# Changing a minibinder against choline-binding protein A

The target is choline-binding protein A from Lachnospiraceae, possibly a single domain of it.

Target sequence: MFAVVPAFASPEHAKTGNFSWVTTNNSWVAYNEQGGLATGWIKYHDNIYYLNKSGVMKTGWIKEDNNWYYLKEDSGELITNQWVDNYYLDATGKMAKIR

Starting binder: QEEDIIQLILAIIALLIILIRAIRRGRSRRLRRRLRRRLRRARRRLRRSKRARDRIVNFEIMEDGKPEKRSITYAQLLAAAKALLAQ

Here is the predicted structure of the unmutated complex.
């Protein structure tokens, strides 16, 4: 039996680190302390972000592992415990209610 | 191909920032090796572009939660990286 590496596509398992951010076109890219490209969910300071497979920071609505999340348009920060339009994002960032 | 060169240049910029911090902490051997590899790739790609050394890269970095605009030529970036590796 092979060792199972949890591949959690969720903000709860974001990798924490002191990332370095750069951009040339308002599409931000983050690098970890080893100089490698950051991808997936990361936690930088007290905020959570999502970087696609090319390392580009996402904004707006994204769907990951059958859940919807919202990343602020201006900063890329995950929204939790508040309404965005008619959708409520719970404490983990998952869209949980509609009004 | 232009996006591939830009991505490599951004990776070098980020690595320079990271390396400067790592040198202050005395842990830089792996980062120096990674920087050397990226520099070799950049030099190979720039050999094909006749005026590439004078091309300006306008970029932004995050400083204290605030974007800061910077500008550097390809030549200046490569020279800075070489100087840092020689320390």
């Amino acid at each position: 039996m092979f060792a199972v590496v949890p591949a959690f596509a969720s903000p709860e398992h974001a990798k924490t680190g002191n990332f370095s951010w750069v951009t040339t076109n308002n599409s931000w890219v983050a690098y970890n302390e080893q100089g490698g490209l950051a991808t997936g969910w990361i936690k930088y300071h007290d905020n959570i972000y999502y970087l696609n497979k090319s390392g580009v920071m996402k904004t707006g609505w994204i769907k990951e592992d059958n859940n919807w999340y919202y990343l602020k348009e201006d900063s890329g920060e995950l929204i939790t415990n508040q309404w965005v339009d008619n959708y409520y994002l719970d404490a983990t960032g998952k869209m949980a209610k509609i009004r | 191909q232009e996006e591939d060169i830009i991505q490599l240049i951004l990776a070098i910029i980020a690595l320079l920032i990271i390396l400067i911090r790592a040198i202050r902490r005395g842990r830089s051997r792996r980062l120096r090796r990674r920087l050397r590899r990226r520099l070799r790739r950049a030099r190979r790609r720039l050999r094909r572009s006749k005026r590439a050394r004078d091309r300006i890269v306008n970029f932004e970095i995050m400083e204290d939660g605030k974007p800061e605009k910077r500008s550097i030529t390809y030549a200046q970036l490569l020279a800075a990286a070489k100087a840092l590796l020689a320390q």

Every structure and outcome here is a computer prediction, not a laboratory measurement.

## I to M at position 6, R to L at 43, Y to I at 74

Scoring these changes suggests much better predicted binding than the starting design, so this variant becomes the baseline, the design to beat. In the binder's first helix, I6 only grazes target T24, while the longer, flexible M6 settles against it. Positions 43 and 74 make no lasting target contact in either form.

Elsewhere, binder L10 reaches target T23, L15 meets target G35, and R27 forms a salt bridge with target E33, while binder R34 loses a hydrogen bond. The benefit may be spread across the interface.

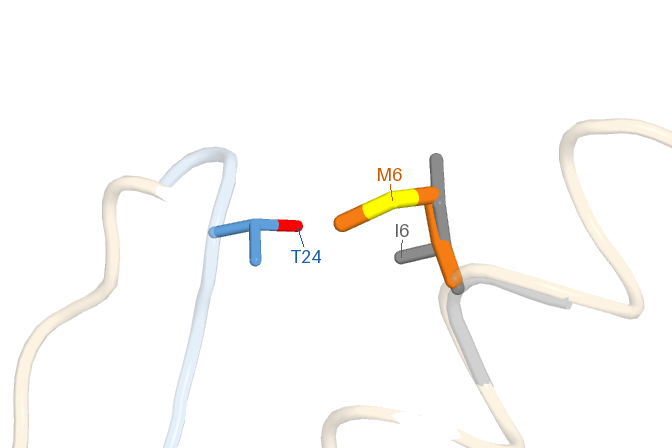
I to M at position 6 beside target T24, with the old side chain gray, the new one orange and target residues blue. The close-ups each come from a single predicted structure, whose polar contacts are dashed; a bond that most other predictions lack is treated as absent in the text.

## R to L at position 21, R to P at 25

This variant is expected to bind far more weakly than the baseline. It has no reliable predicted placement on the target. Binder R21 normally hydrogen-bonds to target S20, which leucine's side chain cannot do. R25 only brushes target N18, but proline there could disrupt the first helix.

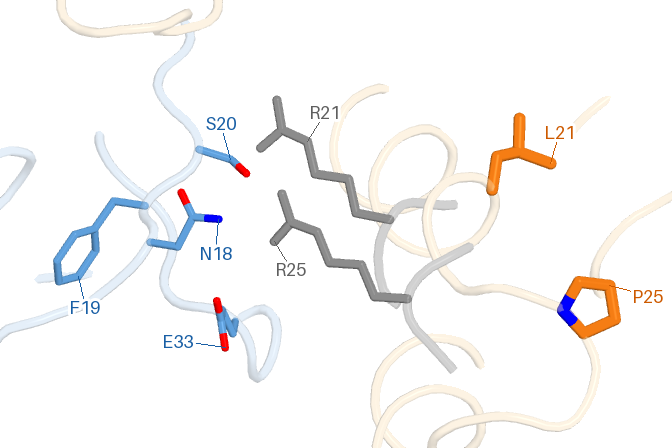
R to L at 21 and R to P at 25, overlaid on the earlier design's pose, with target N18, F19, S20 and E33.

## A to L at position 11, L to I at 15, F to I at 59

With these changes, the design is likely a far poorer binder, and its docking is uncertain. In the baseline's first helix, A11 rests against target Y31 and L15 against target G35. F59, in the first strand, skims target T23 and T24. Branching near the backbone could make I15 an awkward helix residue, but the cause is unresolved.

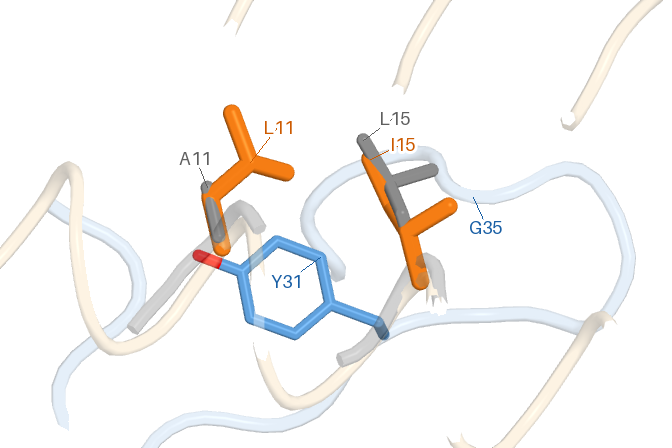
A to L at 11 and L to I at 15, with target Y31 and G35.

## I to V at position 18, R to E at 27, L to F at 35

Scoring this set suggests much poorer modelled binding, with no convincing bound arrangement. Valine shortens binder I18, which lies against target S20 and E33. Phenylalanine enlarges binder L35, beside target Q34. The charge reversal in the binder's loop is a plausible culprit, since it replaces R27's attraction to target E33 with potential repulsion.

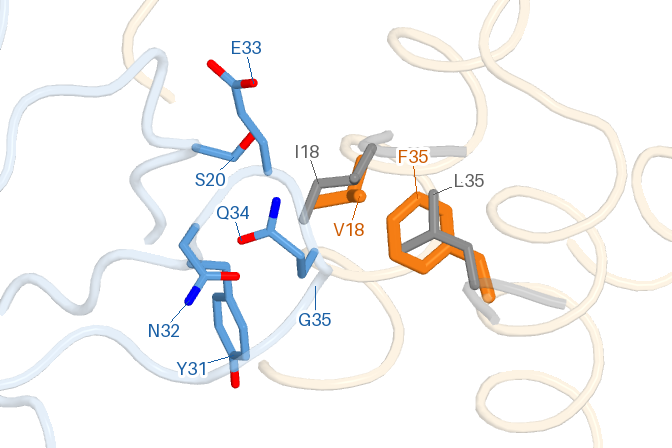
I to V at 18 and L to F at 35, with target S20 and the stretch from Y31 to G35.

## Q to A at position 7, A to K at 11, R to K at 38

This variant is predicted to bind more strongly, and it becomes the baseline. Binder position 7 gives up a faint touch on target Y31, while K11 keeps alanine's contact with that ring, so there is room for a long side chain.

In the second helix, K38 retains arginine's hydrogen bond to the backbone of target Q34 but lets go of target G35. Binder A14 gains contact with target V22. These exchanges do not clearly explain the gain.

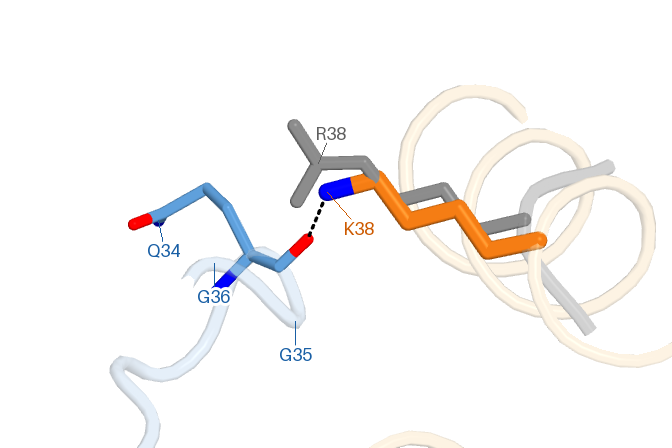
R to K at 38, with target Q34, G35 and G36.

## K to L at position 38, E to D at 60, M to E at 62

These changes likely make a poorer binder. L38 trades lysine's hydrogen bond to target Q34 for contact with target G35, and binder L35 slips off Q34.

In the binder's first strand, positions 60 and 62 keep their backbone hydrogen bonds to target T23 and W21, respectively, along with their side-chain contacts. E62 even adds a hydrogen bond to target Y44. Extra contacts do not guarantee a better prediction.

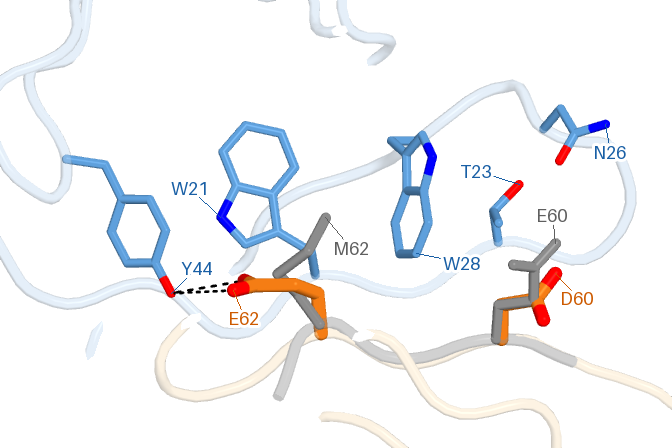
E to D at 60 and M to E at 62, with target W21, T23, N26, W28 and Y44.

## R to N at position 27, F to L at 59

Scoring this pair suggests much poorer predicted binding. Short, neutral N27 loses the salt bridge to target E33, and binder A14 loses target V22. L59 skims target T23 and T24 just as phenylalanine does. The missing charge pair is the most visible explanation, though F59 may also support the binder's fold.

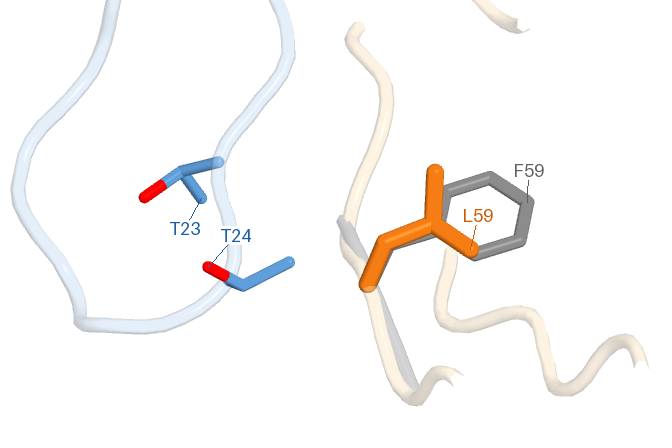
F to L at 59, with target T23 and T24.

## A to T at position 14, M to S at 62

This variant is expected to bind much more weakly. Binder T14 keeps target Y31 but loses V22. S62 preserves the backbone bond to target W21 and still touches W28, yet no longer nestles against W21, probably because serine is too short. Binder E60 also loses its packing against target T23, although I61 picks up target V22.

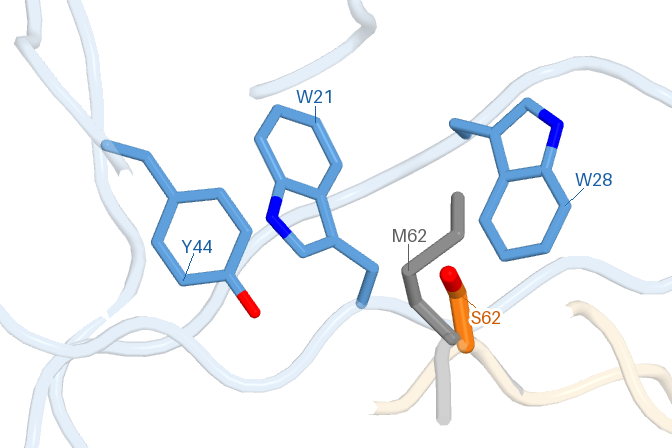
M to S at 62, with target W21, W28 and Y44.

## R to Y at position 21, R to N at 34, P to D at 67

The result is likely a poorer binder. Y21 loses arginine's hydrogen bond to target S20, and binder N34 drops a marginal contact with target Q34. In the second strand, D67 still meets target W28, though a carboxylate may suit that aromatic surface less than proline's nonpolar ring.

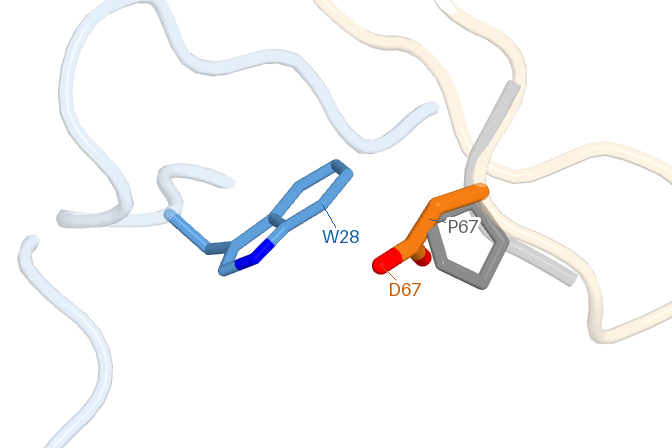
P to D at 67, with target W28.

## L to A at position 10, M to K at 62

Scoring this pair suggests better modelled binding, and it becomes the baseline. The smaller A10 keeps target V22 but gives up T23 and T24. K62 preserves methionine's backbone bond to target W21 and its contacts with W21 and W28. Lysine's long hydrocarbon stem and positive tip can both suit tryptophan rings.

Binder K38 gains target G35, and I61 gains target V22 as A14 releases it. Either change could be responsible for the improvement.

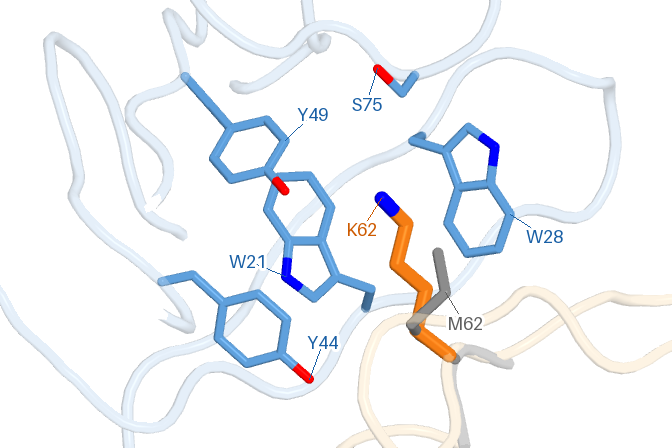
M to K at 62, with target W21, W28, Y44, Y49 and S75.

## D to E at position 4, K to E at 11, R to V at 51

This variant is predicted to bind on par with the baseline, which stays. Binder positions 4 and 51 have no sustained target contact before or after. E11 leans on target Y31 as lysine does, despite the opposite charge.

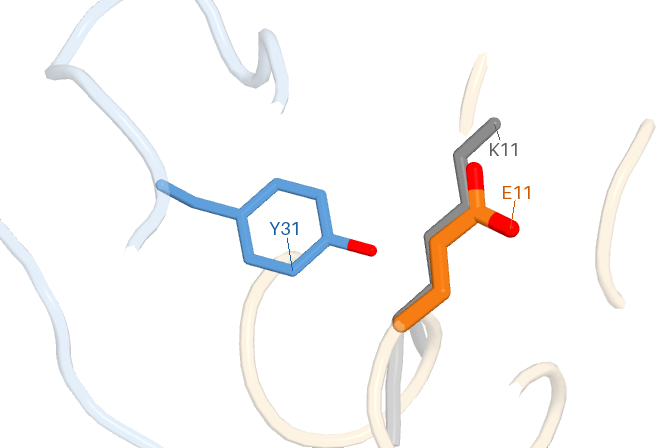
K to E at 11, with target Y31.

## E to L at position 60, D to E at 64

With this pair, the design is likely a far poorer binder. L60 retains the backbone bond to target T23 and the contacts with T23 and W28. Binder loop position 64 merely shifts a glancing touch from target H45 to Y44. The contacts do not account for so large a drop.

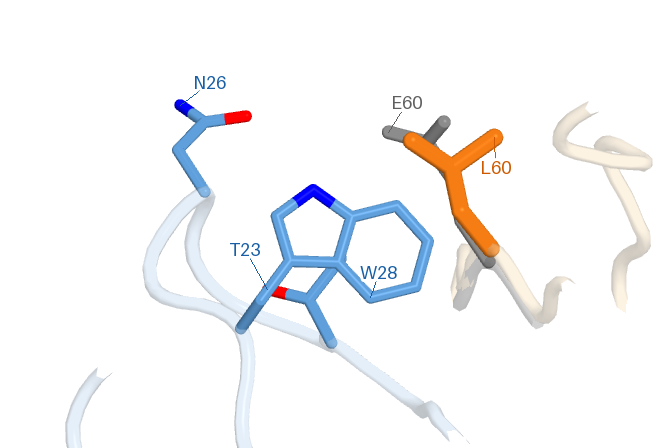
E to L at 60, with target T23, N26 and W28.

## K to E at position 11, K to E at 82

Scoring these changes suggests that predicted binding is essentially unchanged, and the baseline stays. Binder E11 again keeps target Y31, while position 82, in the third helix, has no lasting target contact with either charge.

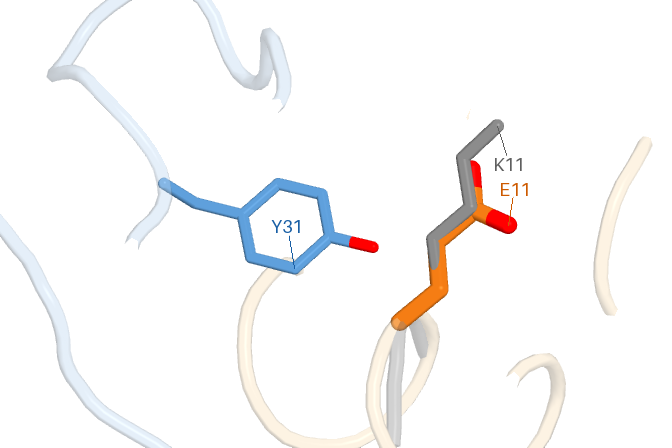
The change from K to E at 11, beside target Y31.

## K to E at position 11, A to P at 52

This variant is expected to roughly match the baseline's binding, so it is not kept. Binder position 52 sits in a loop, where proline is often tolerated, and neither residue there engages the target. E11 still meets target Y31, suggesting that this contact depends little on charge.

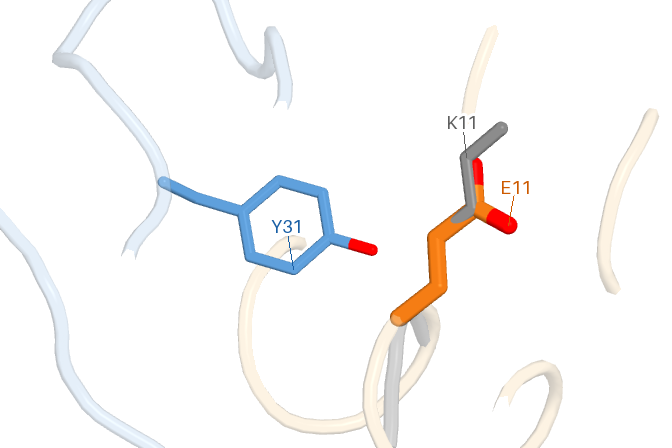
Target Y31 with the binder's change from K to E at 11.

## R to N at position 34, E to M at 60, K to N at 62

These changes likely give a poorer binder. N34 loses a light touch on target Q34, and M60 keeps glutamate's contacts. N62 holds its backbone bond and target W28 but, like serine, stops lying against target W21. Side-chain length again appears to matter there.

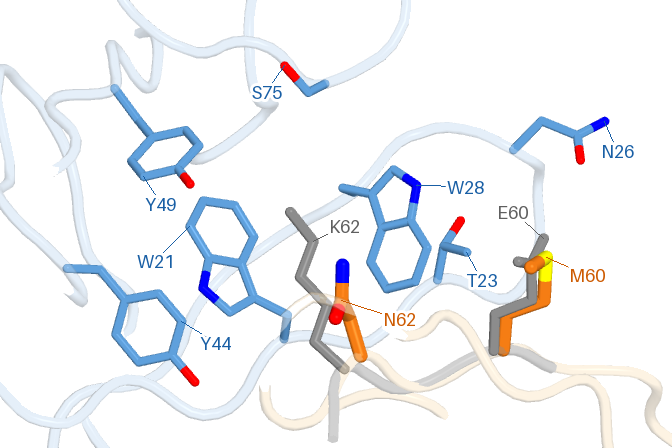
E to M at 60 and K to N at 62, with target W21, T23, N26, W28, Y44, Y49 and S75.

## R to Y at position 27, L to N at 35

Scoring this pair suggests poorer modelled binding. Binder Y27 touches and hydrogen-bonds to target E33 but cannot form a salt bridge. N35 swaps leucine's contact with target Q34 for hydrogen bonds to the backbone of target E33 and G35. Binder I18 also loses E33. The new bonds apparently fail to repay the lost packing and charge pairing.

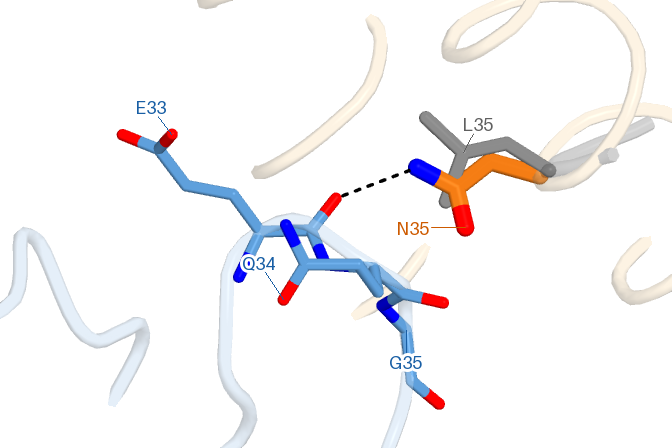
L to N at 35, with target E33, Q34 and G35.

## L to Q at position 31, L to F at 35

This variant is predicted to bind far more weakly. Both leucines, in the binder's second helix, normally rest against target Q34. Polar Q31 loses that contact. The bulkier F35 keeps it and reaches target E33, while binder I18 loses E33, possibly through crowding.

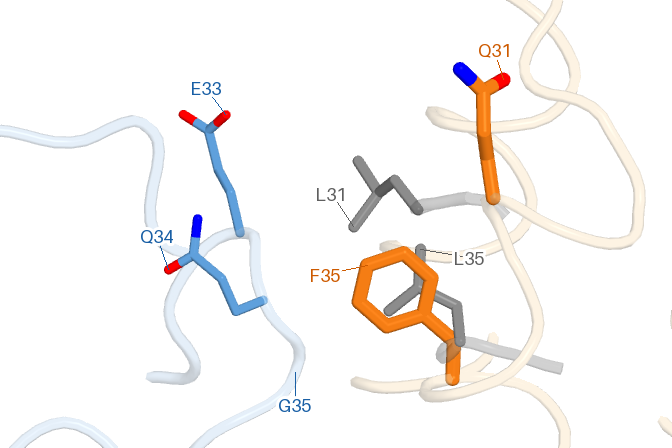
L to F at 35 and L to Q at 31, with target E33, Q34 and G35.

## The final design

The best design carries M6, A7, A10, K11, K38, L43, K62 and I74. It is predicted to bind far better than the start, with a confidently modelled interface.

Final binder: QEEDIMALIAKIIALLIILIRAIRRGRSRRLRRRLRRKLRRALRRLRRSKRARDRIVNFEIKEDGKPEKRSITIAQLLAAAKALLAQ

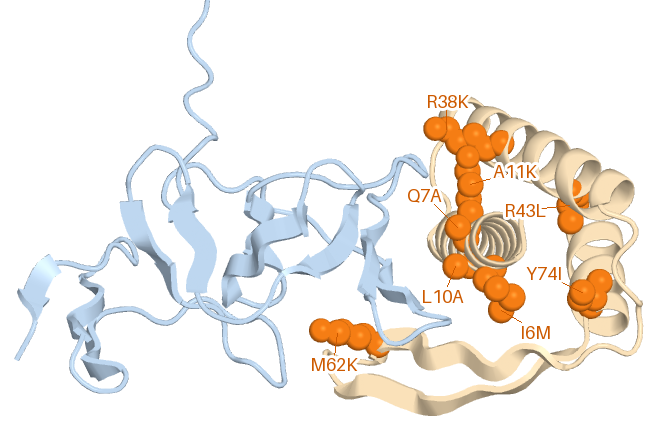
The final complex, with the target pale blue, the binder pale orange and side chains that differ from the start as orange spheres.

## What this target wants

The predictions favor a binder strand paired with target W21 and T23 through the backbones of positions 62 and 60. Position 62 does best with a long side chain, K or M, against target W21 and W28. Glutamate is favored at 60, for reasons the contacts leave unclear, and P67 adds contact with W28.

Around the strand, the favored surface is largely nonpolar. Binder M6 and F59 meet target T24, while A10, I13 and I61 meet V22. Target Y31 takes a small A14 and either K or E at binder position 11.

At the target's E33 to G35 loop, the predictions favor binder R27 for the salt bridge, leucines at 31 and 35 against Q34, and L15 and K38 against G35. Binder I18 spans target E33 and S20, and R21 hydrogen-bonds to S20.

They disfavor replacing R21, R27 or E60, shortening position 62, and making the leucines beside Q34 polar or bulkier. Because every variant combines changes, these preferences remain inferences.